Nanobody substitutions against antibiotic biosynthesis monooxygenase

A phenylalanine flanked by aspartates sits in a loop of the target, a bacterial antibiotic biosynthesis monooxygenase. Together with nearby helices, this loop forms the site facing the nanobody. All structures here, and all verdicts on whether a change helps or harms binding, are computed rather than measured.

Target: MIARRWHGIVPKDKADAYLKLMLDVAIPDYRSVAGNRGAWCLRRAEGDVVHFEMLTFWDNLDVIEGFAGTPVDAAKYYDFDDDFLIEKEAHVLHFEVNGTL

Starting nanobody: QVQLQESGGGLVQPGGSLRLSCAASGFTFSDFIMSWVRQAPGEGREWVSFIFIENDDTYYADSVKGRFTIARDNVKNTLYLLMDSLKSDDTAVYYCAKIPSADGGIAKTYWGQGTQVTVSS

Predicted complex (target, then binder):
């Protein structure tokens, strides 16, 4: 099982709206892919910004490649992200999952 | 088929008001986040406002807060943008947008044809 972690930063006053977009758009998008095992939106306030982490779990990298294309570590963005994200990171991290849930 | 048709644009003096409308068809209107997006000549798109599904919660870009109001009529399948205290910087083409959903297909934003708003003295 592979974890995929995307990170982004939004201004504090945009964070509640961005959370709603992540829950109503991004989470269903991840969960619609065959071989997705889970999707969570995490956030952490830090001064005038809020950090967002999209933590998603997948059967393997081939499933992720079907979702993300090549290179598999390329980040994917929605049209509206440009008005929320302070910066668009080009890449995400993938982790081998060891342990049980 | 998703169709979005904007109307209500025009020429207005600074400090004036306009109401934009977007007639929607081809989807269950109340099930989607809707947005107004504007584009001035030679500029990128700006996401002006969102109206969310739950309780019709709203978001506004800082550039329009306190001056613009987004609303929807789920009976008429119509999205509105009430624009007050208009400034020359509000001059743009205004688009209605249906925000992506994974509901039965590829997540895609749908756009209308746009309506021109011109604010000049």
């Amino acid at each position: 099982m592979i974890a995929r972690r995307w990170h982004g930063i939004v201004p504090k006053d945009k964070a509640d709206a961005y959370l709603k977009l992540m829950l109503d758009v991004a989470i269903p998008d991840y969960r619609s892919v065959a071989g997705n095992r889970g999707a969570w939106c995490l956030r952490r306030a830090e001064g005038d910004v809020v950090h967002f982490e999209m933590l998603t779990f997948w059967d393997n990298l081939d499933v992720i490649e079907g979702f993300a294309g090549t290179p598999v570590d390329a980040a994917k963005y929605y049209d509206f992200d440009d008005d929320f994200l302070i910066e668009k990171e080009a890449h995400v991290l993938h982790f081998e999952v060891n342990g049980t849930l | 088929q998703v169709q979005l048709q904007e109307s209500g644009g025009g020429l207005v003096q600074p400090g004036g008001s306009l109401r934009l409308s977007c007639a929607a068809s081809g989807f269950t209107f109340s099930d989607f986040i809707m947005s107004w997006v504007r584009q001035a000549p030679g500029e990128g798109r700006e996401w002006v406002s969102f109206i969310f599904i739950e309780n019709d919660d709203t978001y506004y870009a800082d550039s329009v807060k306190g001056r613009f109001t987004i609303a929807r009529d789920n009976v008429k399948n119509t999205l509105y943008l009430l624009m007050d205290s208009l400034k020359s910087d509000d001059t743009a083409v205004y688009y209605c947008a249906k925000i992506p959903s994974a509901d039965g297909g590829i997540a895609k934003t749908y756009w209308g044809q746009g309506t021109q708003v011109t604010v000049s003295s």

Numbering is sequential along each chain and follows no antibody scheme. Residues belong to the nanobody unless marked as the target's. Each mutant is made from and compared with the reference, the best design so far.

1. Problem: I99 in CDR3 only grazes target V25 and F80. What does I99L do? Solution: The mutant is a far better predicted binder and becomes the reference. L99 rests against both residues, while I53 gains target D24 and P100 gains target V25. Leucine's shape probably suits this hydrophobic patch better.

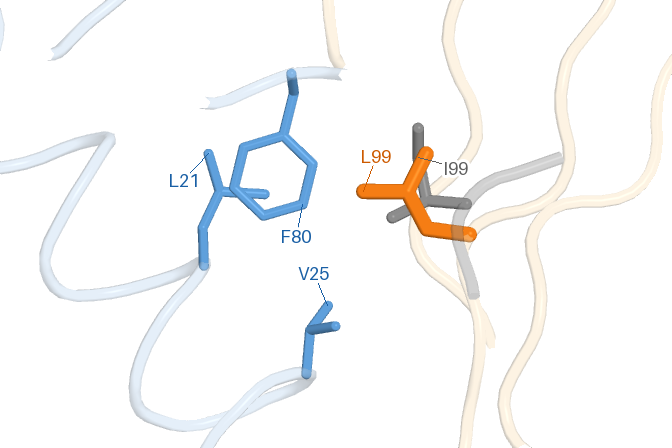
I99L, with the old side chain gray, the new one orange and target L21, V25 and F80 blue. Only one of the repeated predictions is pictured each time, with dashes for its possible hydrogen bonds; a bond that most other predictions lack is treated as absent in the text.

2. Problem: D57 in CDR2 lies against target K20 and forms a salt bridge with it. How does D57Q fare? Solution: The modelled interaction gets much weaker. Q57 hydrogen-bonds to the lysine, the nanobody shifts, and I53 loses target D24. A neutral amide seems a poor replacement for the charge.

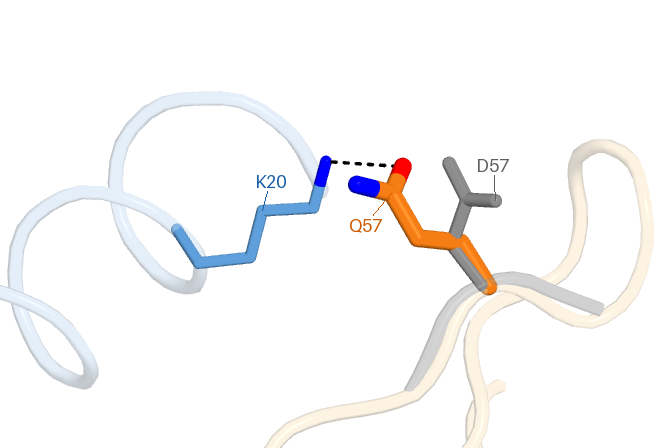
D57Q near target K20, with the old binder laid onto the new pose.

3. Problem: F52 in CDR2 covers target A17, K20 and L21. What follows from F52W? Solution: This is a far poorer predicted binder. It cannot be placed reliably on the target, so no contacts explain the result.

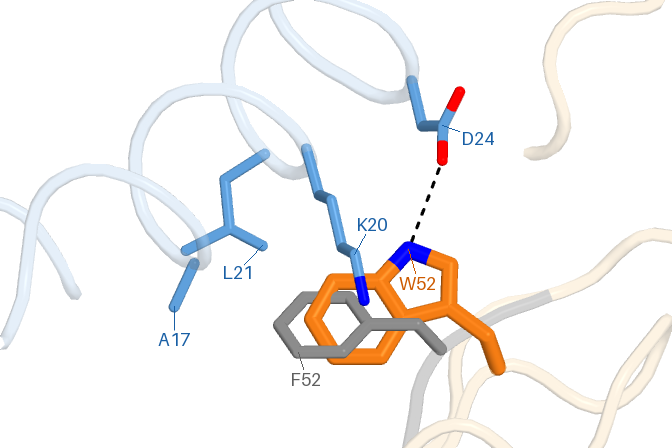
F52W beside target A17, K20, L21 and D24.

4. Problem: In CDR3, S101 has no steady contact and A107 brushes target D29. What does S101G+A107G do? Solution: The modelled interaction gets stronger, and both substitutions are kept. The G107 backbone hydrogen-bonds to target D29, while G101 skims the helix. I33 gains target V25, I106 gains target F67, and W47 hydrogen-bonds to the target D79 backbone, although A102 loses target P28. Glycine may let the loop settle closer, but neither substitution can be credited alone.

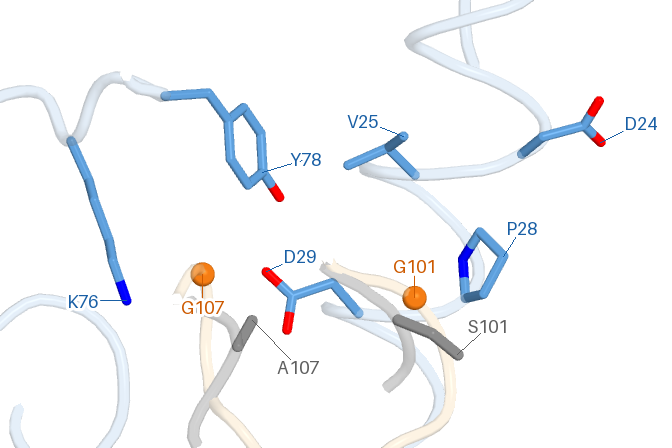
S101G+A107G near target D24, V25, P28 and D29, with the old binder laid onto the new pose.

5. Problem: I53 in CDR2 leans on target D24. How does I53P compare? Solution: It is a much poorer predicted binder. P53 hardly reaches the aspartate, I33 loses target V25, F50 loses target F80, and W47 loses its bond to target D79. With these neighbors, proline may disturb how the nanobody sits.

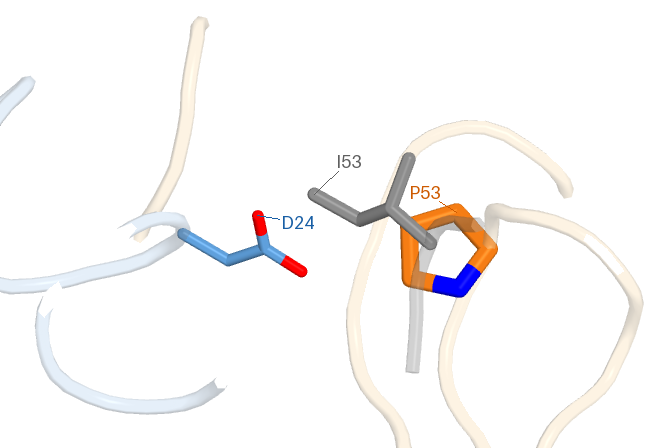
I53P beside target D24.

6. Problem: L99 contacts target V25 and F80. What happens with L99I? Solution: The modelled interaction weakens sharply. I99 retains both partners, but I33 loses target L21 and V25, suggesting that branching at position 99 affects the packing nearby.

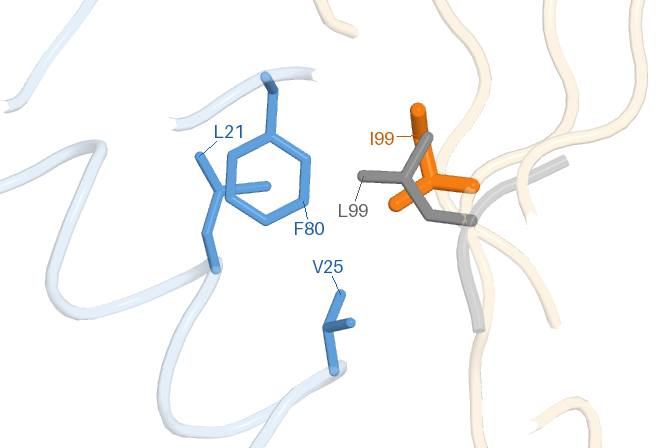
L99I among target L21, V25 and F80.

7. Problem: F52 touches target A17, K20 and L21, and D57 pairs with that lysine. What does F52Y+D57L do? Solution: The mutant is a far poorer predicted binder. Y52 hydrogen-bonds to the target A17 backbone and keeps target K20 but loses target L21, while L57 only grazes the lysine. The missing salt bridge probably contributes.

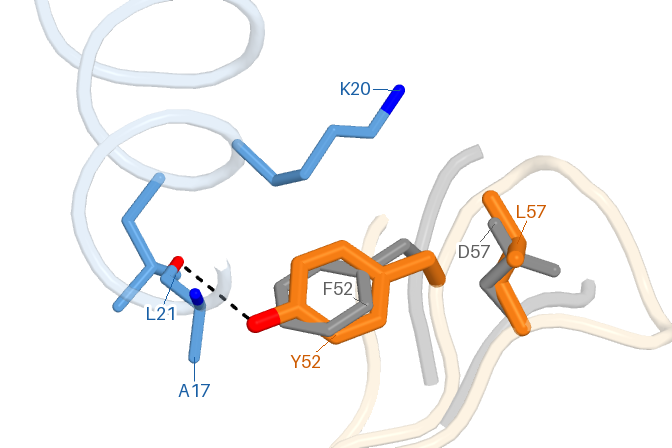
F52Y+D57L beside target A17, K20 and L21.

8. Problem: D57 pairs with target K20, G101 skims the helix, and G107 bonds to target D29. How does D57L+G101N+G107A fare? Solution: The modelled interaction gets far weaker. No dependable placement emerges, so the cost of losing the charge or either glycine remains unclear.

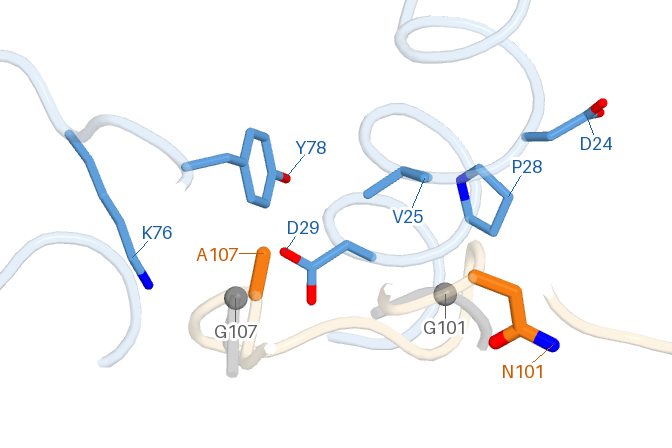
G101N and G107A near target V25, P28, D29 and Y78, with the mutant laid onto the earlier design's pose.

9. Problem: F52 still covers target A17, K20 and L21. What does F52W do now that G101 and G107 are present? Solution: It is again a much poorer predicted binder. W52 trades target A17 for packing and a hydrogen bond with target D24. Meanwhile, I53 loses that aspartate and I33 loses target L21 and V25, so the larger ring may displace its neighbors.

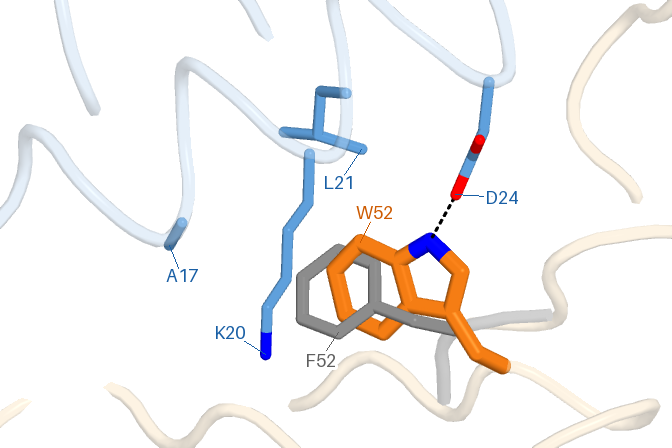
F52W with target A17, K20, L21 and D24.

10. Problem: F50 in CDR2 sits among target L21, F80 and F84. How does F50Y compare? Solution: The modelled interaction gets weaker. Y50 keeps the same partners, so contacts do not explain the decline. Burying a hydroxyl here may be costly.

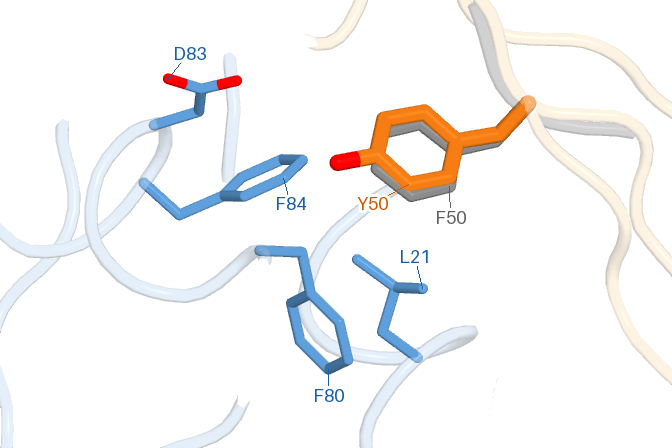
F50Y among target L21, F80, D83 and F84.

11. Problem: Y59 in CDR2 rests on target A17 and F84, and P100 in CDR3 on target V25 and Y78. What follows from Y59Q+P100F? Solution: A far poorer predicted binder results. Its position on the target is uncertain, and neither substitution can be singled out.

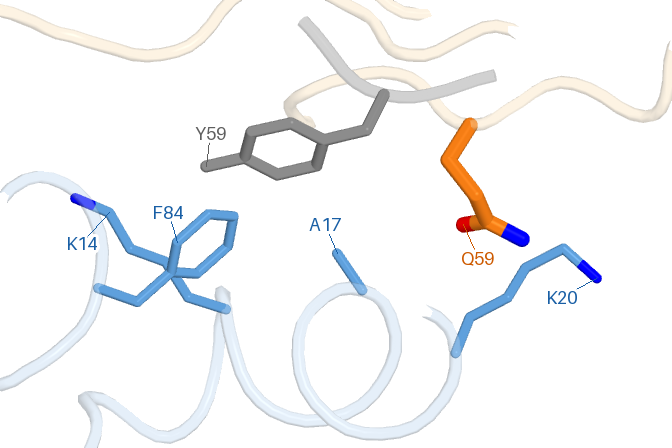
Y59Q near target K14, A17, K20 and F84.

12. Problem: In CDR1, D31 has no steady contact and I33 touches target L21, D24 and V25. I53 also meets target D24. What does D31N+I33V+I53P do? Solution: This better predicted binder becomes the reference. N31 remains free, V33 touches target D24 and V25, and P53 rests on target D24. F52 trades target A17 for target D24, and P100 gains target D29. Since I53P alone does badly, its effect apparently depends on context, perhaps on room left by the smaller valine.

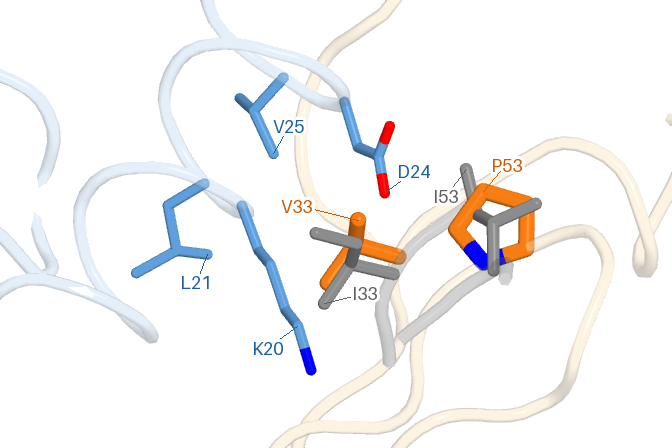
I33V and I53P beside target K20, L21, D24 and V25.

13. Problem: G101 lightly brushes target V25, P28, D29 and S32. How does G101R fare? Solution: The modelled interaction weakens. R101 makes only glancing contact. The A102 and D103 backbones bond to target D29, and that of G104 to target S32. However, V33 loses target D24, P100 loses target D29, and W47 loses its bond to target D79. The rearrangement seems to cost more than it returns.

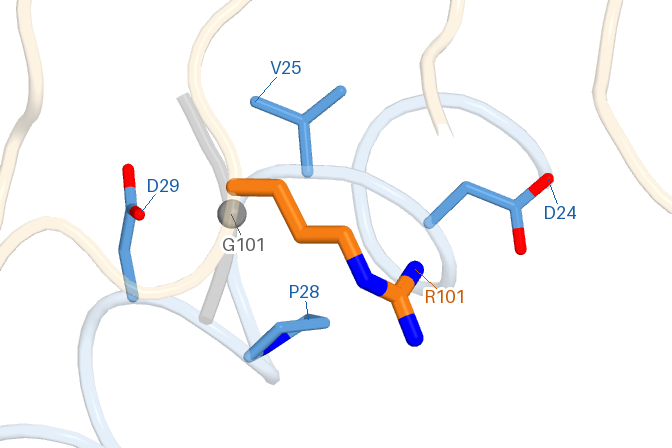
G101R near target D24, V25, P28 and D29.

14. Problem: G101 skims the helix around target D29, to which G107 bonds. What happens with G101E+G107A? Solution: The mutant is a much poorer predicted binder. E101 finds no steady partner, and A107 exchanges the bond for contact with target Y78. A102 gains target S32, but V33, P100 and I106 lose target D24, D29 and F67, respectively. Reduced flexibility or repulsion from the acidic helix may contribute.

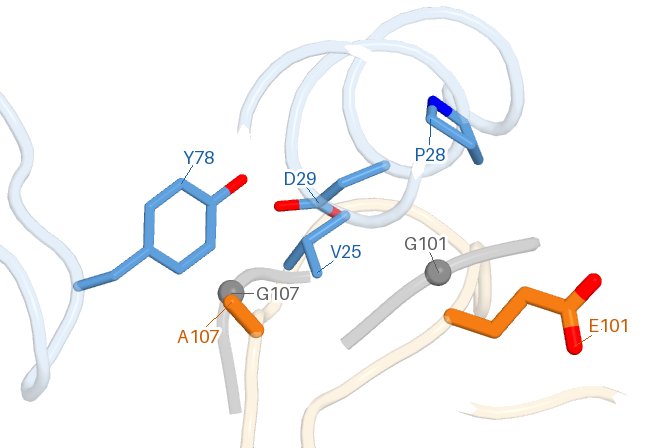
G101E+G107A near target V25, P28, D29 and Y78.

15. Problem: F52 covers target K20, L21 and D24, L99 meets target V25 and F80, and G101 grazes the helix. What does F52M+L99Y+G101M do? Solution: The modelled interaction gets far weaker. M52 loses target L21, Y99 touches target L21 and F80, and M101 has no steady partner. The nanobody shifts, pairing R45 with target D83 and bringing W47 onto target A17 and F84, while V33 loses target D24 and V25. Tyrosine's bulk is one possible cause.

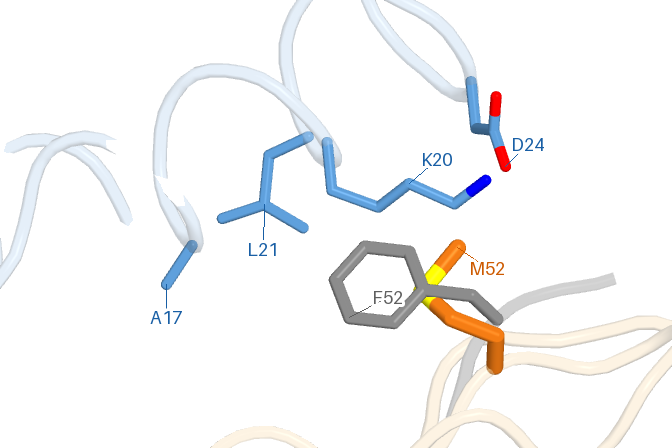
F52M beside target A17, K20, L21 and D24.

16. Problem: Y59 contacts target A17 and F84, and P100 contacts target V25, D29 and Y78. How does Y59N+P100R compare? Solution: It is a far poorer predicted binder. R100 forms a salt bridge with target D29, and I106 gains target D29 and Y30. Yet N59 loses target F84, R100 loses target Y78, and W47 loses its bond to target D79. These losses plausibly outweigh the new charge pair.

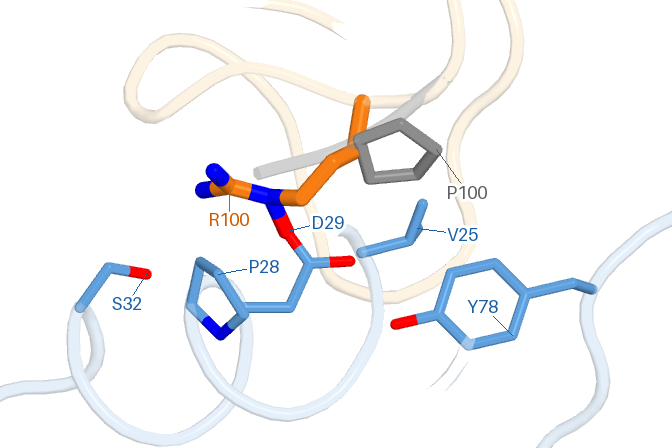
P100R near target V25, P28, D29, S32 and Y78.

17. Problem: Y59 and P100 have those same partners, and G104 in CDR3 brushes target S32. What follows from Y59K+P100L+G104P? Solution: The modelled interaction becomes much weaker. Without a trustworthy placement, the cause cannot be traced to particular contacts.

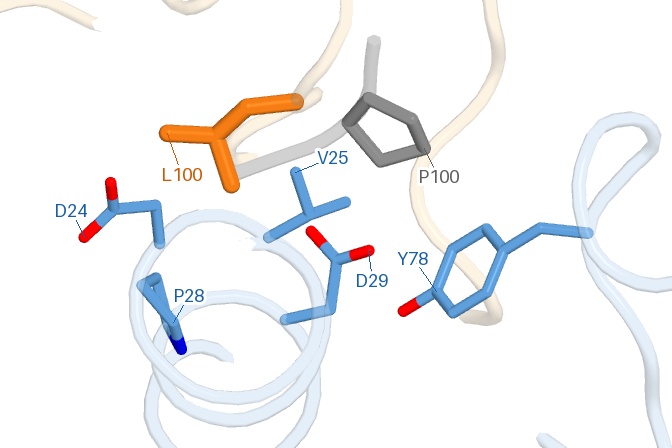
P100L near target D24, V25, P28, D29 and Y78.

The best design overall is mutant 12, a far better predicted binder than the start. It carries D31N+I33V+I53P+I99L+S101G+A107G, and its interface is modelled with confidence.

Final nanobody: QVQLQESGGGLVQPGGSLRLSCAASGFTFSNFVMSWVRQAPGEGREWVSFIFPENDDTYYADSVKGRFTIARDNVKNTLYLLMDSLKSDDTAVYYCAKLPGADGGIGKTYWGQGTQVTVSS

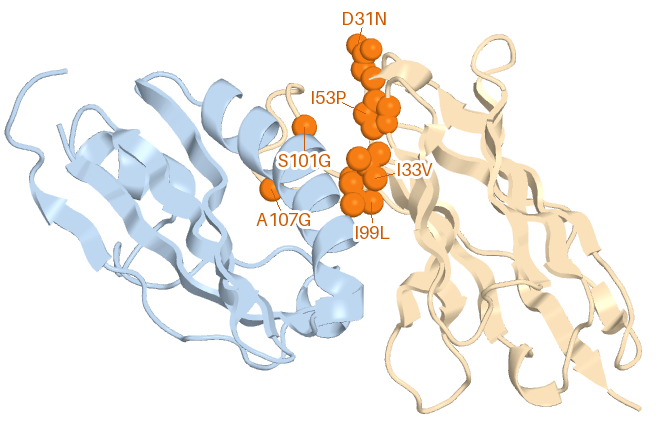
The final complex, with the target pale blue, the nanobody pale orange and side chains that differ from the start as orange spheres.

The predictions favor closely fitted hydrophobic side chains over target L21, V25, F80 and F84: phenylalanine at 50 and 52, and leucine at 99. Y59 and P100 extend this packing, although they are only ever replaced together. Framework W47 lies against target D79, F80 and D83, and R45, T109 and W111 also engage target D79, but none of these four is tested by substitution.

Around that core, the predictions favor aspartate at 57 opposite target K20, and glycines at 101 and 107 where CDR3 approaches target D29. Proline at 53 is favored only in company with N31 and V33. They disfavor tryptophan at 52, tyrosine at 50, isoleucine at 99, loss of the charge at 57 and long side chains at 101. On this target, a new hydrogen bond or salt bridge is not expected to help if it comes at the expense of the core packing.